The surface covered by this nanobody lay mostly along a helical stretch of its target, a UspA domain protein from Halobacteria. Acidic side chains there sat among a phenylalanine, leucines and threonines, and a nearby loop extended the site.

Target sequence: MYDRILLPTDGSDGTQTAVEQAIEHAKTYDAELHVLHVVDQSVVDLTATPATGGIAADVLREQFDDEGQTLVETVAAQATQAGVPTTTEVVDYGHPHEKITSYATDHGIDLIVLGTHGRSGIDRHLLGSVAEKVIRTAEVPVLVVQLAE

Starting nanobody: EVQLVESGGGLVEAGGSLRLSCVASGLVSSLRAMAWFRQVPGQEREFVSHIMLLLGITYYADSVKGRFTISRDNAKNAMYLQMNELKPDDTAVYYCAASRRPSPGYTRVSIYAFWGQGTQVTVSS

Backbone model:
Amino acid sequence: MYDRILLPTDGSDGTQTAVEQAIEHAKTYDAELHVLHVVDQSVVDLTATPATGGIAADVLREQFDDEGQTLVETVAAQATQAGVPTTTEVVDYGHPHEKITSYATDHGIDLIVLGTHGRSGIDRHLLGSVAEKVIRTAEVPVLVVQLAE
Amino acid sequence: EVQLVESGGGLVEAGGSLRLSCVASGLVSSLRAMAWFRQVPGQEREFVSHIMLLLGITYYADSVKGRFTISRDNAKNAMYLQMNELKPDDTAVYYCAASRRPSPGYTRVSIYAFWGQGTQVTVSS
Repeated sequence: MYDRILLPTDGSDGTQTAVEQAIEHAKTYDAELHVLHVVDQSVVDLTATPATGGIAADVLREQFDDEGQTLVETVAAQATQAGVPTTTEVVDYGHPHEKITSYATDHGIDLIVLGTHGRSGIDRHLLGSVAEKVIRTAEVPVLVVQLAE
Repeated sequence: EVQLVESGGGLVEAGGSLRLSCVASGLVSSLRAMAWFRQVPGQEREFVSHIMLLLGITYYADSVKGRFTISRDNAKNAMYLQMNELKPDDTAVYYCAASRRPSPGYTRVSIYAFWGQGTQVTVSS
């Protein structure tokens, strides 16, 4: 029984599979769906040019935020067409695993749906680093959607 | 001002492949999204594929998923559409489109401010 499902998304092929599963679970449980995108601080910092200092970094953060807003709105439209009540948020600068876990606590999330690479056995490197960290620190159930090979 | 120029169209047999190119020039740093549309004479333009330029997120029309791949080369300000397993139904004029803002309405022509003149793709049976 779940009331509030969190779907962190970065728009990769793996997260699209997770999007579909999150929507189906929300429909099944009559739950609301929270679609979250975190503008990854590490990605922004690596893209920013040192020659422009903080000015380029601020502009780049806004551009990543704009694309992130489009991403969560695109997923939300998909969910709304399926009849799922949906909330969106973009955290415009941070570390994804930290922001995912704090969002879940602050908003009473009772299930997190994540996409990851699927492989049987002990190969833990197939979980992407964000998914691994969220699984270790989450205080609610985590549904991991295995990527197609 | 942004100009888009498509190339790579032509005649190909069913089951074959083509790679379309779109080169952007002018104020290209203002672009945030690019897309491919196609049009059969007498019909409205149909969405084919879309890419968000920073995150690299791609979307495809259901009719082309698994057969077409959109990509970008930032150094060349170029966008590509790799079209595999072509069918006669893929015959159309293919247009490159671009927008200064990403939008959830990426399938609608109205969000794209810049358009190329099109390149003909003809797939024979």

Residues are numbered sequentially along each chain, not by an antibody scheme, and every mutation was in the binder. All structures and outcomes were computed, and none was confirmed by experiment. Each candidate was made from, and compared with, the current lead, initially the starting nanobody.

The first candidate, S103→P, changed a CDR3 serine that only grazed target T70. It was a much poorer predicted binder and could not be placed reliably on the target. Proline restricts the backbone, and a third one between binder P102 and P104 may have distorted the loop.

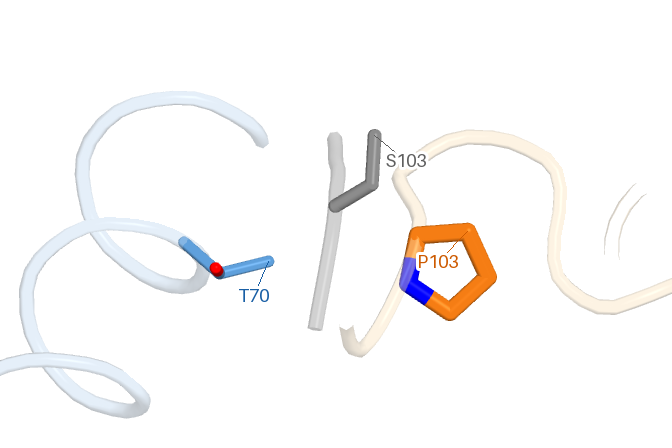
S103→P beside target T70, with the old side chain in gray, the new one in orange and the target's residues in blue. Each close-up shows one of several predicted models, with close polar atoms joined by dashes; a bond that most other predictions lack is treated as absent in the text.

R108→K exchanged one positive side chain for another at a CDR3 position with no lasting target contact. The calculation was essentially indifferent, and the mutation was not kept. Lysine did not engage the target either.

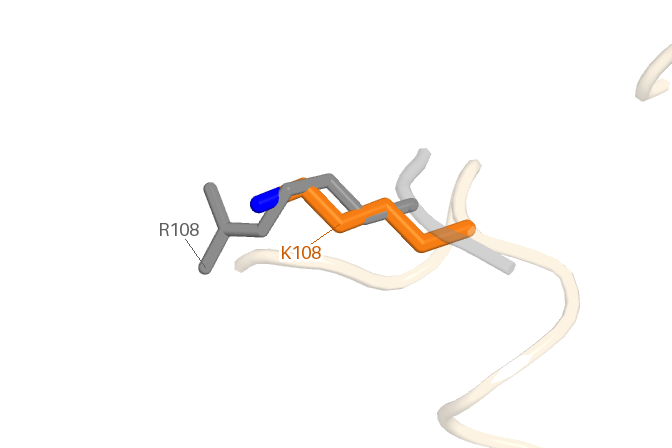
R108→K, with no target residue near enough to draw.

L55→V shortened a CDR2 leucine that rested against target F64 and E67 and formed a backbone hydrogen bond to E67. It was strongly disfavored by the calculation, and no dependable binding mode emerged. Valine branches closer to the backbone and may have lacked the reach to cover the phenylalanine.

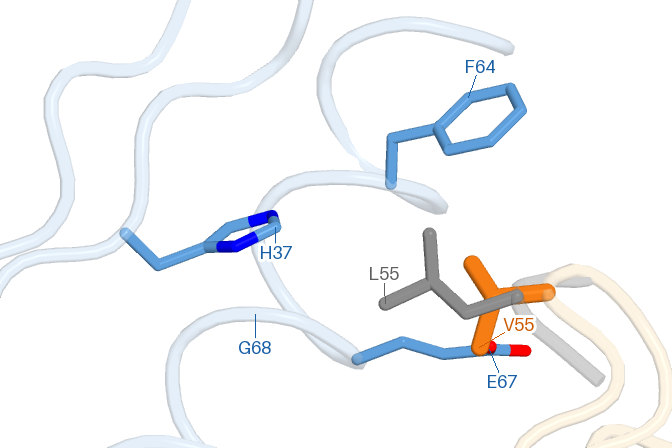
L55→V overlaid on the lead's pose, with target H37, F64, E67 and G68.

I57→T + I111→L altered a CDR2 isoleucine touching target G11 and L71, along with a CDR3 isoleucine outside the interface. The pair underperformed badly in silico, leaving the binder's position uncertain. Reduced hydrophobic contact with target L71 may have contributed, but neither mutation could be blamed individually.

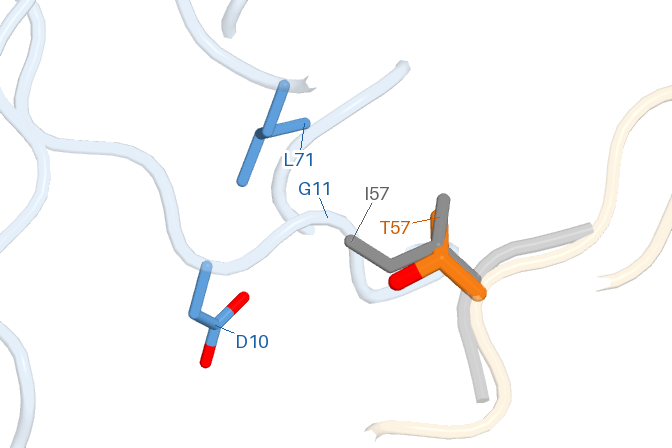
I57→T superposed on the lead's pose, near target D10, G11 and L71.

G105→E gave an acidic side chain to a CDR3 position that had no stable contact with the target. This candidate was a better predicted binder and became the current lead. The glutamate made no persistent contact either, so the contacts did not explain the gain. Replacing a flexible glycine may have steadied the loop.

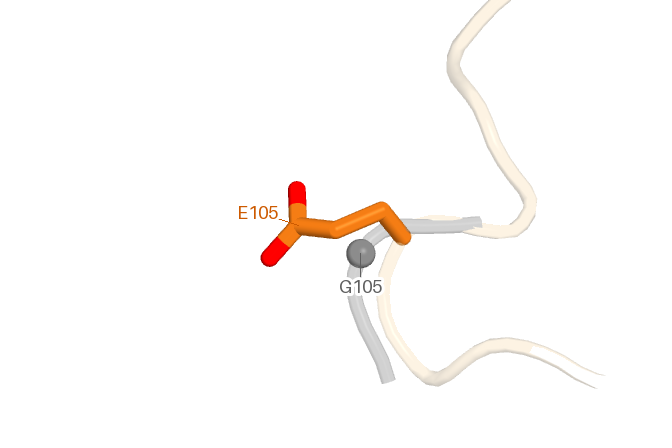
G105→E, with no target residue within drawing range.

I57→R + T58→Q changed two CDR2 neighbors, the isoleucine lying against target G11 and L71 and a threonine that brushed target D13. The combination was expected to hurt severely, and it gave no convincing complex. A long, charged arginine may have suited the spot beside target L71 poorly, although its effect was not separated from the glutamine's.

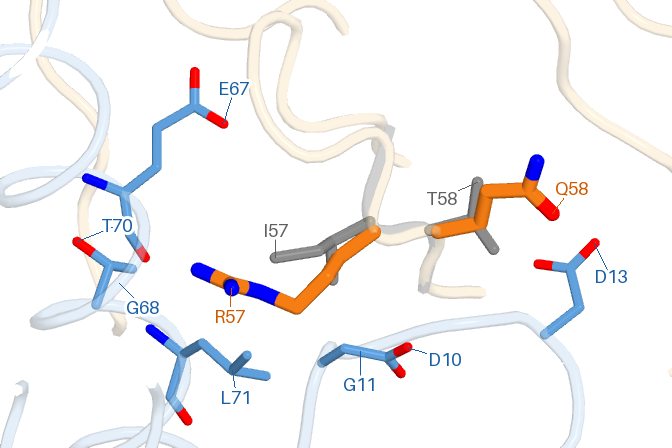
I57→R + T58→Q overlaid on the lead's pose, with target D10, G11, D13, E67, G68, T70 and L71.

Y59→N replaced the CDR2 tyrosine that leaned on target T74. The result was a far poorer predicted binder. Asparagine kept no regular contact with the target, probably because it was too short to span the gap that the aromatic ring had filled.

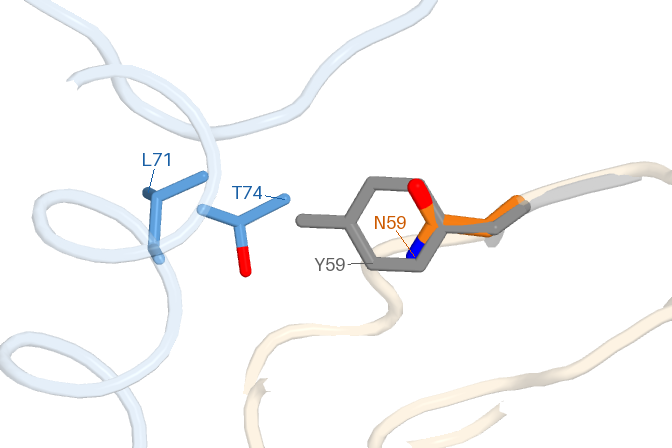
Y59→N with target L71 and T74.

R108→K was tried again, now alongside binder E105, with the arginine still outside the interface. Predicted binding stayed about level, and the current lead was retained. As before, the lysine found no partner on the target.

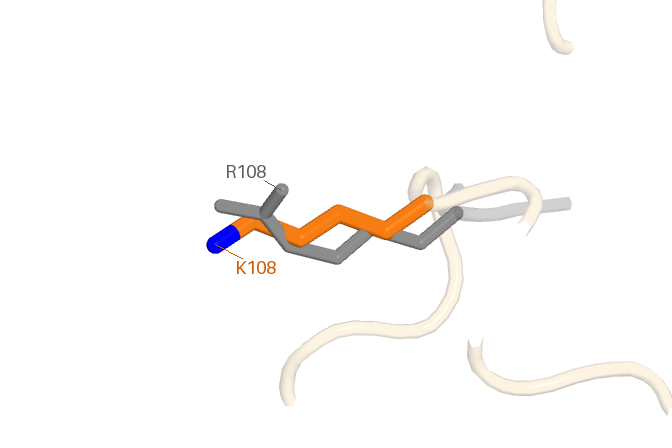
R108→K in CDR3, with no target residue close enough to show.

L54→K put a charge in place of a CDR2 leucine that nestled against target Q63, F64 and E67, with a backbone hydrogen bond to E67. The calculation heavily disfavored it and settled on no clear placement. Despite the nearby glutamate, this position probably depended on nonpolar packing against the phenylalanine, which lysine would supply poorly.

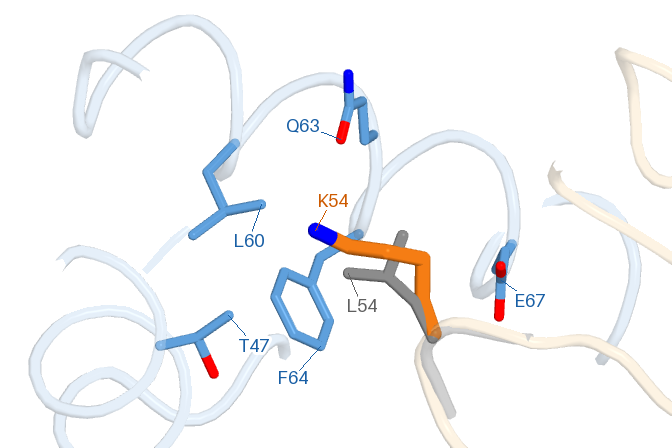
L54→K superposed on the lead's pose, among target T47, L60, Q63, F64 and E67.

I57→K changed only the isoleucine that contacted target G11 and L71. It underperformed by a wide margin in silico, with no trustworthy bound arrangement. Together with the earlier arginine candidate, this suggested that a long, positive side chain fitted badly where the target's loop met its helix.

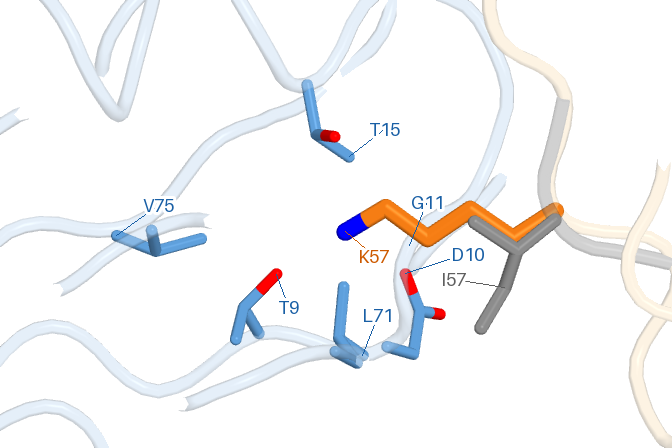
I57→K overlaid on the lead's pose, with target T9, D10, G11, T15, L71 and V75.

S103→Y introduced an aromatic ring at the CDR3 serine that lightly touched target T70. This was a much poorer predicted binder, and its position on the target was unresolved. Since proline had fared similarly, the loop may have needed a small, adaptable residue between its two prolines.

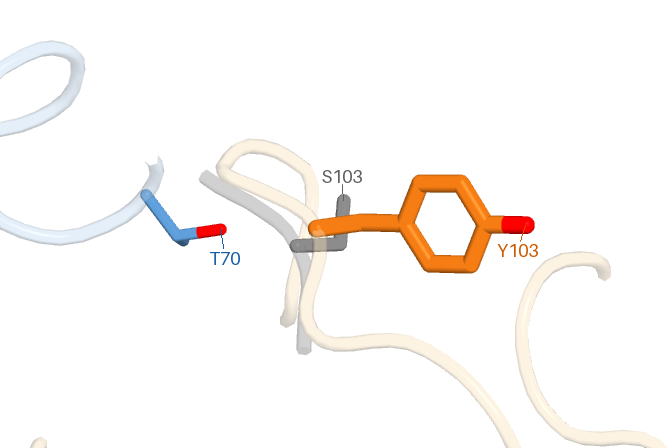
S103→Y next to target T70.

L54→R returned to the leucine seated against target Q63, F64 and E67. It was disfavored by the calculation. In an altered pose, the arginine formed a salt bridge with target D65, lay against target E62 and Q69, and made a backbone hydrogen bond to E62. These interactions apparently did not repay the loss of the leucine's contacts, consistent with the lysine result.

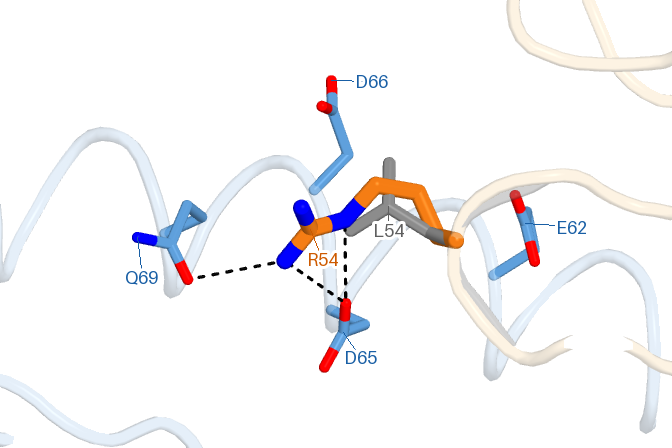
L54→R with target E62, D65, D66 and Q69, the lead being overlaid on the candidate's pose.

L54→I + I57→T changed both the leucine on target Q63, F64 and E67 and the isoleucine on target G11 and L71. The candidate roughly matched the current lead in silico and was not carried forward. Binder I54 preserved the leucine's contacts, including the backbone hydrogen bond. Binder T57 lost target L71 but stayed against G11 and hydrogen-bonded to its backbone, while binder P102 lost touch with target D66. The new bond may have offset the lost packing. Threonine was thus tolerated here, unlike in its pairing with I111→L, a difference the contacts left unexplained.

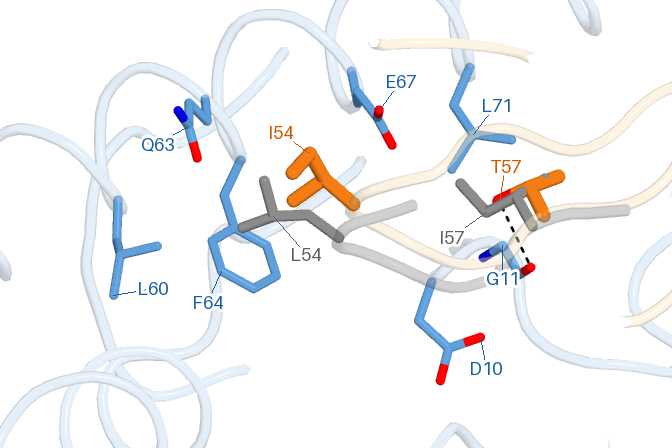
L54→I + I57→T with target D10, G11, L60, Q63, F64, E67 and L71.

R32→Y + P102→V replaced a CDR1 arginine touching target Q63 and a CDR3 proline lying across target D66, E67 and T70. Together they were expected to hurt greatly, and no well-defined complex was obtained. Either lost contact or a looser CDR3 could have been responsible, as the two mutations were not separated.

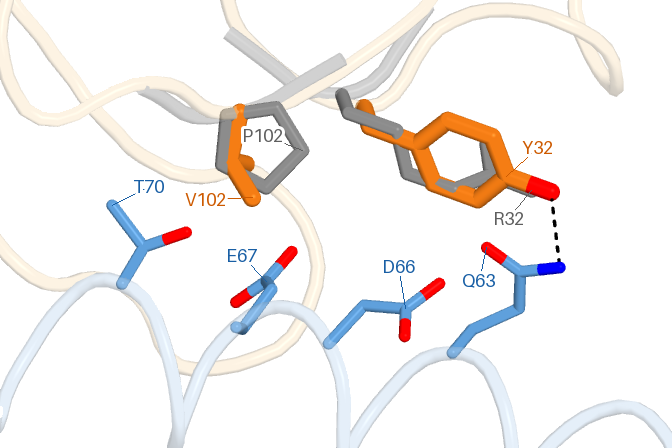
R32→Y + P102→V with target Q63, D66, E67 and T70.

P102→K changed that proline alone, at its contact with target D66, E67 and T70. The calculation strongly disfavored it and could not locate the binder with confidence. The proline's compact ring and fixed backbone probably mattered more than any attraction between lysine and the two acidic residues.

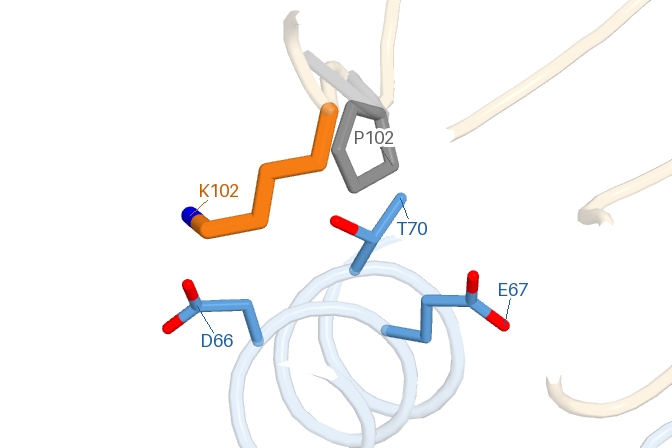
P102→K beside target D66, E67 and T70.

G56→A added a methyl group to a CDR2 glycine that had no sustained target contact. It was favored by the calculation and joined G105→E in the current lead. Alanine formed no lasting contact of its own. It may have acted indirectly, by limiting the flexibility of the loop between binder L55 and I57.

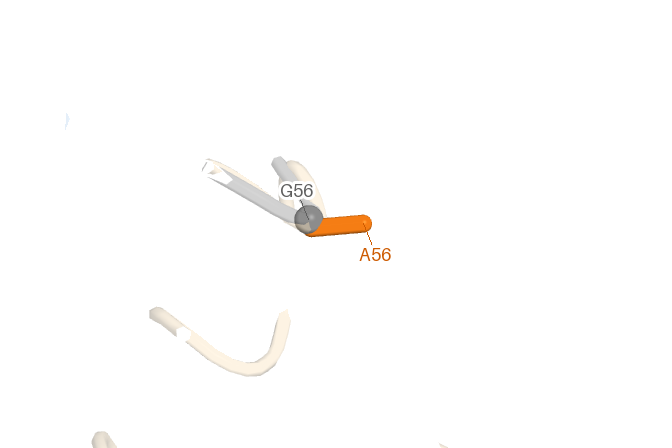
G56→A, with no target residue near enough to include.

R108→K was then made in the lead carrying A56 and E105, where the arginine still did not engage the target. Predicted binding was essentially unchanged, so arginine stayed. Lysine again kept the charge and added no contact.

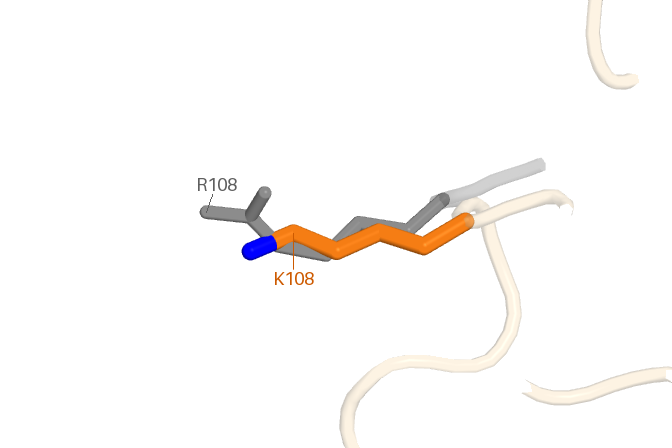
R108→K, with the target beyond drawing range.

R108→K + I111→L combined two conservative CDR3 mutations, both at positions without regular target contact. The pair outperformed the current lead in silico and replaced it. Neither new side chain engaged the target, so the contacts offered no explanation. Because R108→K alone had been neutral in the same background, the gain pointed to I111→L, either by itself or together with the lysine.

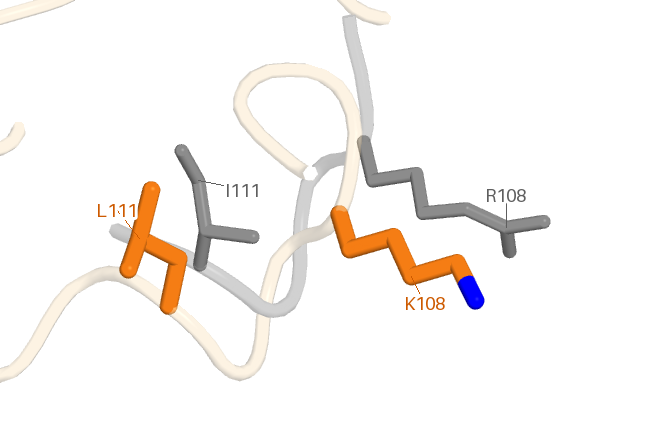
R108→K + I111→L, with no target residue close enough to appear.

The best design overall carried G56→A + G105→E + R108→K + I111→L. It was a far better predicted binder than the starting nanobody, and its interface was modelled with moderate confidence.

Final nanobody: EVQLVESGGGLVEAGGSLRLSCVASGLVSSLRAMAWFRQVPGQEREFVSHIMLLLAITYYADSVKGRFTISRDNAKNAMYLQMNELKPDDTAVYYCAASRRPSPEYTKVSLYAFWGQGTQVTVSS

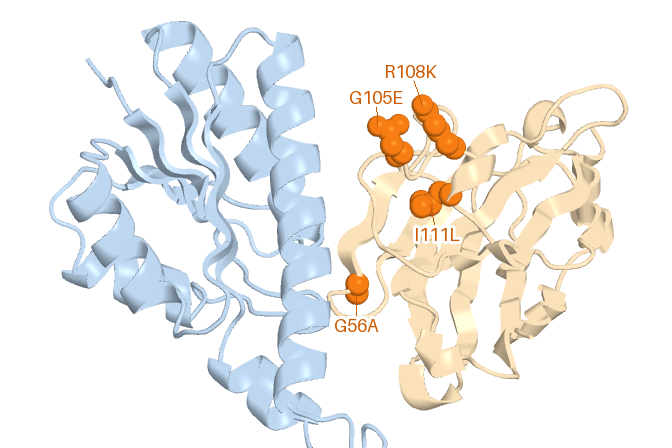
The whole final complex, with the target in pale blue, the binder in pale orange and the side chains that differ from the start as orange spheres.

Against this target, the predictions favored a largely hydrophobic CDR2 laid along the helix. In the final model, binder L54 covered target L60, Q63, F64 and E67, binder L55 also met F64, and binder residues 53 to 55 made backbone hydrogen bonds to target E67. Position 54 suited leucine or, in one pairing, isoleucine, while position 55 preferred leucine to the shorter valine. Position 57 suited isoleucine against target G11 and L71, with threonine tolerated only alongside L54→I, and position 59 favored tyrosine's reach to target T74. In CDR3, the preference was for proline at 102, against target D66, E67 and T70, followed by a small serine. Binder R32, M52 and P104 added contacts but were never varied alone.

The calculations argued against placing lysine or arginine at binder positions 54, 57 or 102 simply because the target was acidic, and against proline or a bulky ring at 103. The predicted gains came from keeping the contacting residues and changing loop positions that made no direct contact, including two glycines.